Engineer: Our target is bS16, a protein of the small ribosomal subunit in bacteria. The binder is a 94-residue minibinder. Both chains are numbered sequentially.

Target sequence: MVKIKLRRMGKKKEPSFRLIVIDGRKQPKSSYIESLGYYNPRSEKENLSVDMERLEYWLRNGAQPTESVKNLINKLKSKEVTQ
Starting binder: GAEFRIVEARVRERKDGVNLYLEAFERRGSRLILRIPRLRFSSLEQMKRVFRYLGVSSPEEIVRKFRAENLSREELERLLRRLAEEFGFEFTAQ

Backbone model:
Amino acid sequence: MVKIKLRRMGKKKEPSFRLIVIDGRKQPKSSYIESLGYYNPRSEKENLSVDMERLEYWLRNGAQPTESVKNLINKLKSKEVTQ
Amino acid sequence: GAEFRIVEARVRERKDGVNLYLEAFERRGSRLILRIPRLRFSSLEQMKRVFRYLGVSSPEEIVRKFRAENLSREELERLLRRLAEEFGFEFTAQ
């Protein structure tokens, strides 16, 4: 099962996440299939960067987002869709 | 959608003033990027004077105004720099 998850990369007080596609049957620290971007919730600069074309590709092909990724996707789509 | 779009505004009071953060999405090819331009006012009163000049009374109204005007990133930054000079607040593009 292919999953889309946020992998923690930063320090405890400065969280940084990489949005990755990974084989969910492999060990947790295994190499990922593809990196889709990053999310730095406390950064005052580029807070988030996501390759939307690659994200949609994996979703169409059955990759399963974690709950945190679902929340992020919903947030992005709700903000993007407004006129 | 638009290449650059304000999606949310937040006000944060500080010891030395009031910050207004404008969250914006920017599209760069297939990439979606969140940018957070910042206005730093010396006081809440200064921010309210700028809001009054713009014809808005809240952060939510400023978001609606800027989205309706559909300004490019450069156009919005030019406007905010002009206002910063006129009213004496600081503007930092992200």

Which part of the target does the binder meet?

Analyst: Mainly a target strand running from N47 to D51, the loop before it (R42 to E46), and a helix containing K75, L76, K79 and E80, with the chain end at T82 and Q83 close by. The site mixes greasy spots with charges of both signs. The binder lays its third strand, S30 to I36, along the target strand, forming backbone hydrogen bonds at M52, V50, L48 and N47. E8 and E23 form salt bridges with K79, while R5 and R67 reach the backbone of E80 and Q83. Every structure and every verdict on binding here is computed from a modelled interface, not measured.

Engineer: The starting design is the incumbent. The first round makes one change in the binder's second helix, R67L. What happens?

Analyst: It ranks lower, so the incumbent stays. R67's side chain hydrogen-bonds to the backbone of the target's Q83. Leucine cannot form that bond, which probably explains the drop, though the model gives no reliable placement for the new residue.

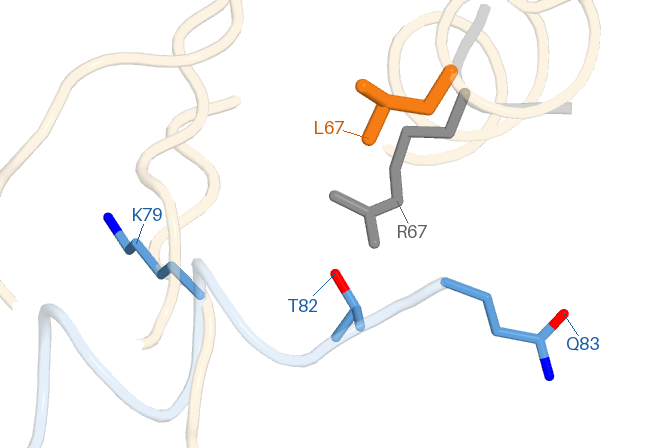
R67L on the binder, laid onto the earlier design's pose, with the old side chain in gray, the new one in orange and the target's K79, T82 and Q83 in blue. Each close-up shows one of several predicted models, with close polar atoms joined by dashes; only those that persist from model to model count as bonds in the text.

Engineer: Next come two neighbours on the third strand, changed together: L32E and I33D.

Analyst: The modelled interface deteriorates, and the incumbent is kept. L32 sits against the target's M52 and L76, and I33 against E46 and S49. The pair swaps two greasy side chains for two negative ones, a likely poor fit beside greasy residues and the acidic E46. The round cannot say which change costs more.

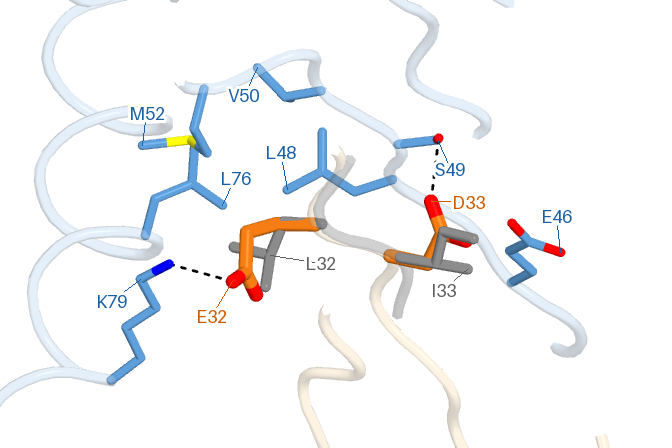
L32E and I33D on the binder, with the target's E46, L48, S49, V50, M52, L76 and K79.

Engineer: On the second strand, what does E23Y do?

Analyst: It is predicted to weaken binding by a large margin, so it is not carried forward. E23 forms a salt bridge with the target's K79. Tyrosine is bulky and carries no negative charge to offer that lysine, which is the likeliest reason for the loss. Its own position in the model is too uncertain to read.

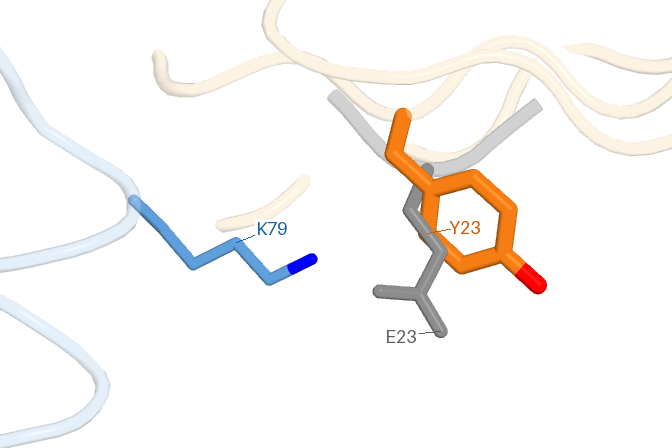
E23Y on the binder, with the target's K79.

Engineer: Back on the third strand, R31A and L32F go in together.

Analyst: This pair ranks far lower, and the incumbent stands. R31 hydrogen-bonds to the target's S49 and lies against D51, and alanine is too short and uncharged to replace it. L32F stays greasy but is larger, so it may crowd the spot near M52 and L76. Both are inferences, and the blame can't be divided between them.

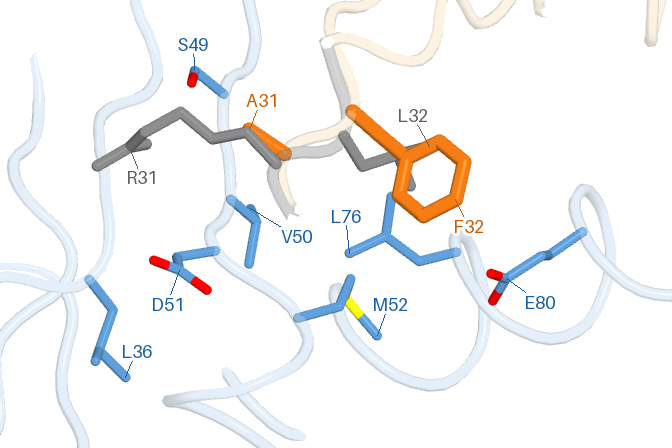
R31A and L32F on the binder, with the target's L36, S49, V50, D51, M52, L76 and E80.

Engineer: Another pair, on separate elements: I33V on the third strand and R67H on the second helix.

Analyst: Predicted to be deleterious, so neither change is kept. Valine is slightly smaller than isoleucine and may fill less of the space near E46 and S49. Histidine is shorter than arginine and may not reach the backbone of Q83. With no trustworthy pose for either, the cause stays open.

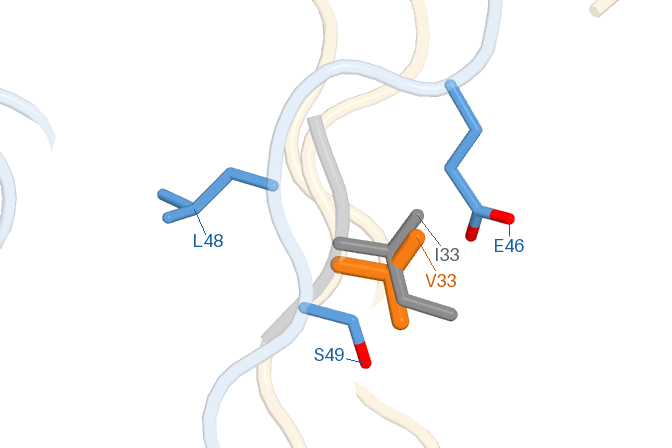
I33V on the binder, with the target's E46, L48 and S49.

Engineer: What if I33 becomes leucine instead, as the only change: I33L?

Analyst: Predicted to be neutral, and the incumbent remains. L33 still rests on the target's S49 but no longer on E46. Elsewhere, the binder's R14 gains a salt bridge with E44, while R5 loses its bond to the backbone of E80 and L34 loses one to N47. Leucine and isoleucine are equally greasy and similar in size, which fits a result that hardly moves.

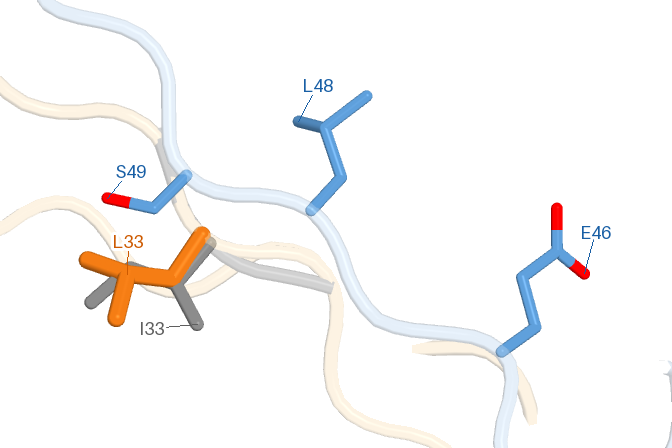
I33L on the binder, with the target's E46, L48 and S49.

Engineer: Now the third helix of the binder, with L76F. That is the binder's own L76, not the target's.

Analyst: No real change in rank, so the incumbent holds its place. Neither the leucine nor the phenylalanine makes a lasting contact with the target. A greasy residue replaces another away from the interface, and little follows.

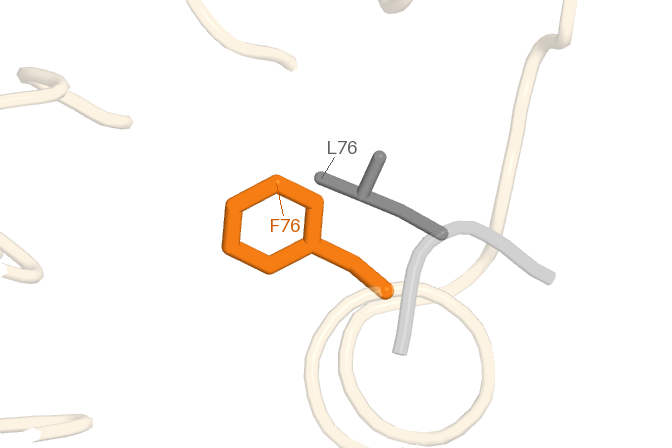
L76F on the binder, where no target residue is close enough to be drawn.

Engineer: R5I on the first strand is paired with R67L, which has already been seen alone.

Analyst: The pair is predicted to weaken binding strongly, and the incumbent survives. Both arginines use their side chains to hydrogen-bond to target backbone, R5 at E80 and R67 at Q83. Isoleucine and leucine can do neither. R67L alone ranks lower by less, so losing R5 may add to the damage, but R5I is not tested by itself.

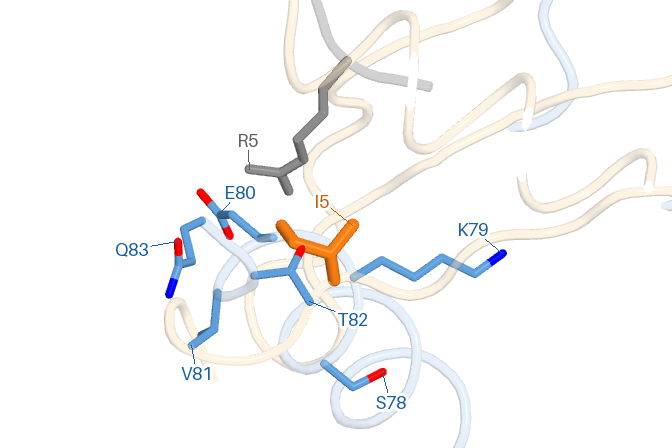
R5I on the binder, laid onto the earlier design's pose, with the target's S78, K79, E80, V81, T82 and Q83.

Engineer: R5 changes again, this time to histidine, together with L34F on the third strand.

Analyst: It ranks lower and is dropped. Histidine keeps some polarity but is shorter than arginine, so it may miss the backbone of E80. L34 lies against N47 and pairs through its backbone with N47 and L48, where a larger phenylalanine may fit badly. Either change, or both, could be responsible.

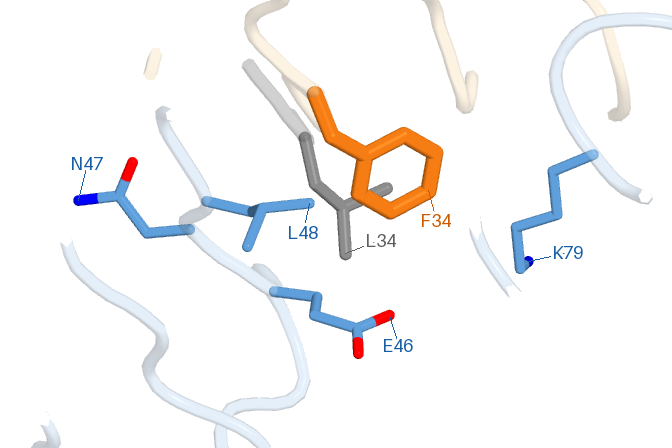
L34F on the binder, with the target's E46, N47, L48 and K79.

Engineer: R31 returns on its own, as R31P.

Analyst: The modelled interface deteriorates badly, and the incumbent is unchanged. Proline removes the arginine side chain that bonds to S49 and lies along D51. It is also a poor residue for the middle of a strand, because it has no backbone N-H to offer. Either loss could plausibly account for the fall.

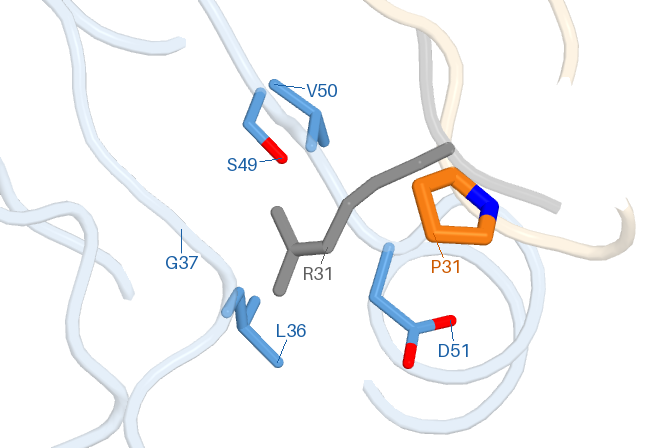
R31P on the binder, with the target's L36, G37, S49, V50 and D51.

Engineer: One residue earlier, in the loop, S30N.

Analyst: Predicted to be deleterious, so serine stays. S30 hydrogen-bonds to the target's D51 and pairs backbone to backbone with M52. Asparagine is polar too, so polarity alone doesn't explain the result. Its larger size may not suit this spot, but the model offers no dependable pose to confirm that.

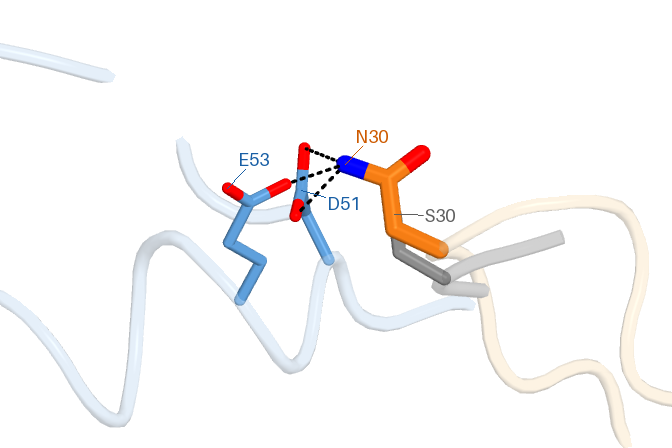
S30N on the binder, with the target's D51 and E53.

Engineer: L32 was part of two earlier pairs. What does L32K do alone?

Analyst: It comes out level with the incumbent, which therefore stays. K32 keeps the backbone bond with V50 and the contact with M52, and adds a salt bridge with E80 and a hydrogen bond to the backbone of the target's L76. Against that, R5 loses its bond to E80 and L34 its backbone bond with N47. A positive charge can be tolerated here, probably because E80 is near.

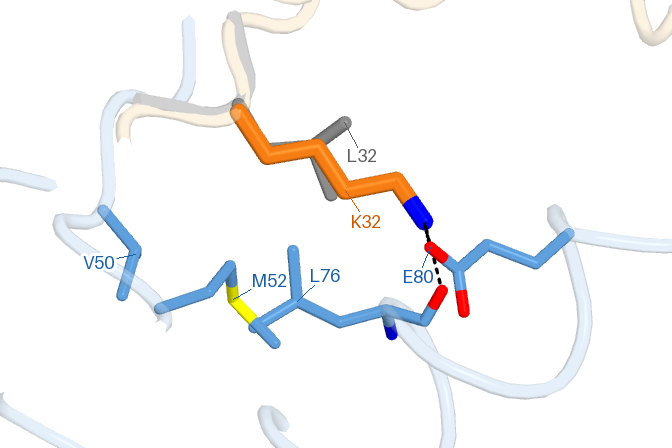
L32K on the binder, with the target's V50, M52, L76 and E80.

Engineer: Two changes at the edge of the interface: R38E at the end of the third strand, and Q94N at the chain's end.

Analyst: Together they are predicted to strengthen binding, and the design carrying both becomes the incumbent. R38 only grazes the target's E44, and Q94 rests on K45. Afterwards, neither new side chain holds a lasting contact. L34 gains contacts with E46 and L48, while R27 loses its salt bridge with E80. Removing a positive charge near R42 and K45 may help, but the contacts don't settle it, and neither change is tested alone.

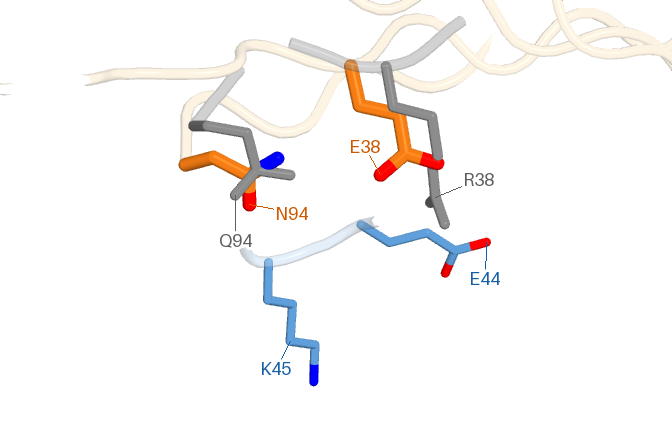
R38E and Q94N on the binder, with the target's E44 and K45.

Engineer: On that new incumbent, F25W and L34V are made together.

Analyst: Predicted to be neutral, so F25 and L34 stay. W25 still covers the target's L76 and K79, trading V81 for E80. V34 keeps its backbone bond with L48 but loses E46. One aromatic replaces another and one greasy residue replaces another, which may be why the balance holds, although opposing effects could also cancel.

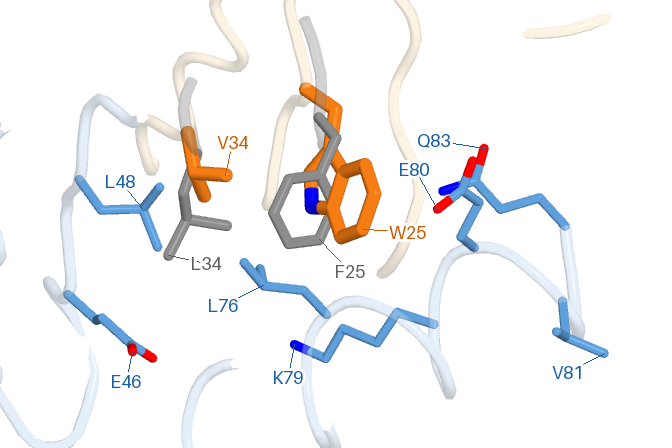
F25W and L34V on the binder, with the target's E46, L48, L76, K79, E80, V81 and Q83.

Engineer: Next, P37Y, on the third strand between I36 and E38.

Analyst: It ranks higher and becomes the incumbent. Neither P37 nor Y37 has a lasting contact with the target, so any benefit is indirect. R5 now bonds to the backbone of K79 and T82, and R10 to the backbone of E44, while L34 lets go of E46. Tyrosine suits a strand better than proline does, so a steadier strand is a reasonable guess, not something the contacts show.

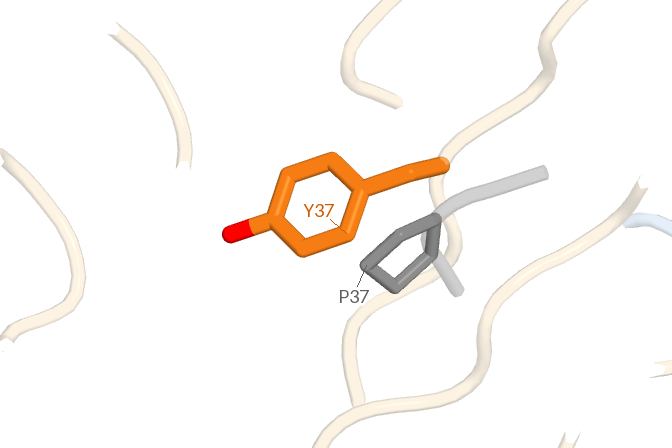
P37Y on the binder, where no target residue is close enough to be drawn.

Engineer: R67L is tried again, now against this incumbent.

Analyst: It is predicted to weaken binding by a wide margin, and R67 stays. In this incumbent R67 rests against the target's Q83, and L67 holds no steady contact at all. E38 gains a salt bridge with K45, yet R10 loses its bond to E44. Losing arginine's length and polarity beside the chain end is again the likely cause.

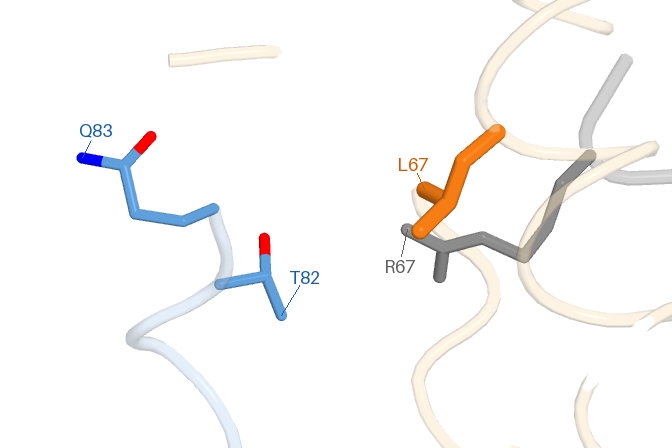
R67L on the binder, with the target's T82 and Q83.

Engineer: And I36G, on the third strand?

Analyst: The modelled interface improves, and this design becomes the incumbent. I36 rests on the target's K45. G36 gives that up, but its backbone now hydrogen-bonds to E46 and N47. Having no side chain may let the two backbones come closer. L34 also gains contacts with K75 and the target's L76.

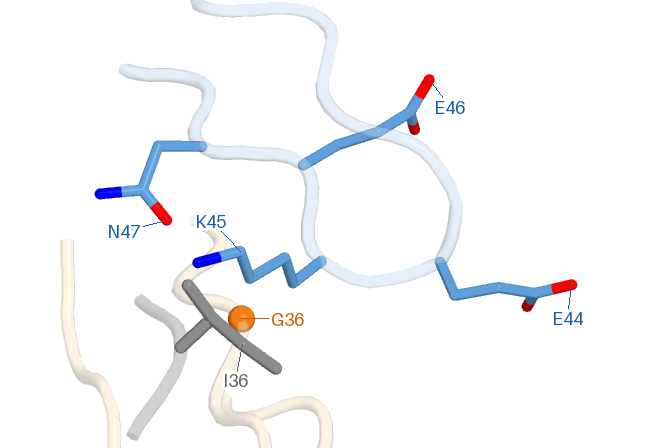
I36G on the binder, with the target's E44, K45, E46 and N47.

Engineer: Which design stands at the end?

Analyst: This last one. It carries R38E, Q94N, P37Y and I36G, and ranks far higher than the starting design, with a confidently modelled interface.

Final binder: GAEFRIVEARVRERKDGVNLYLEAFERRGSRLILRGYELRFSSLEQMKRVFRYLGVSSPEEIVRKFRAENLSREELERLLRRLAEEFGFEFTAN

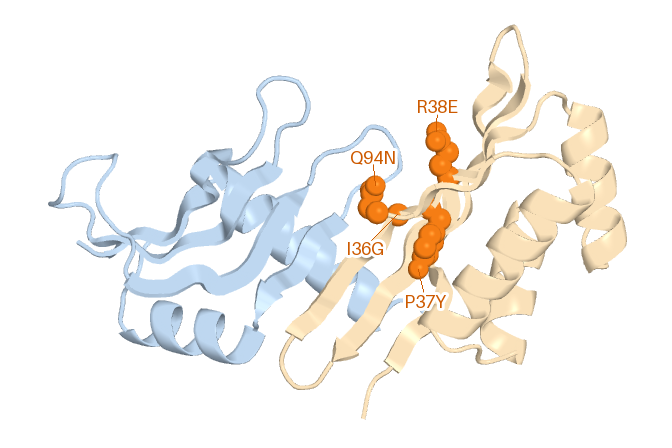
The whole final complex, with the target in pale blue, the binder in pale orange and the side chains that differ from the start as orange spheres.

Engineer: So what does this target want from a binder?

Analyst: The predictions favor a strand laid along N47 to M52, held by backbone hydrogen bonds. On it, position 31 favors arginine, for S49 and D51; alanine (in a pair) and proline both rank far lower. Positions 32 to 34 favor greasy side chains of moderate size. Leucine matches isoleucine at 33, and lysine is tolerated at 32, near E80, but the acidic pair at 32 and 33 ranks lower. Position 36 favors glycine, which frees the backbone to pair with E46 and N47.

Around the strand, serine is preferred over asparagine at 30. Position 23 needs a negative charge for K79. Position 67 needs a long, polar arginine to reach Q83, since leucine fails in every round that includes it. R5 probably matters in the same way, though it changes only in pairs.

Avoid proline within the binding strand: removing it at 37 helps, and adding it at 31 hurts. Near K45, glutamate at 38 and asparagine at 94 are favored as a pair, with their separate shares unknown. All of this is what the model prefers, and whether any of these designs really binds remains unknown.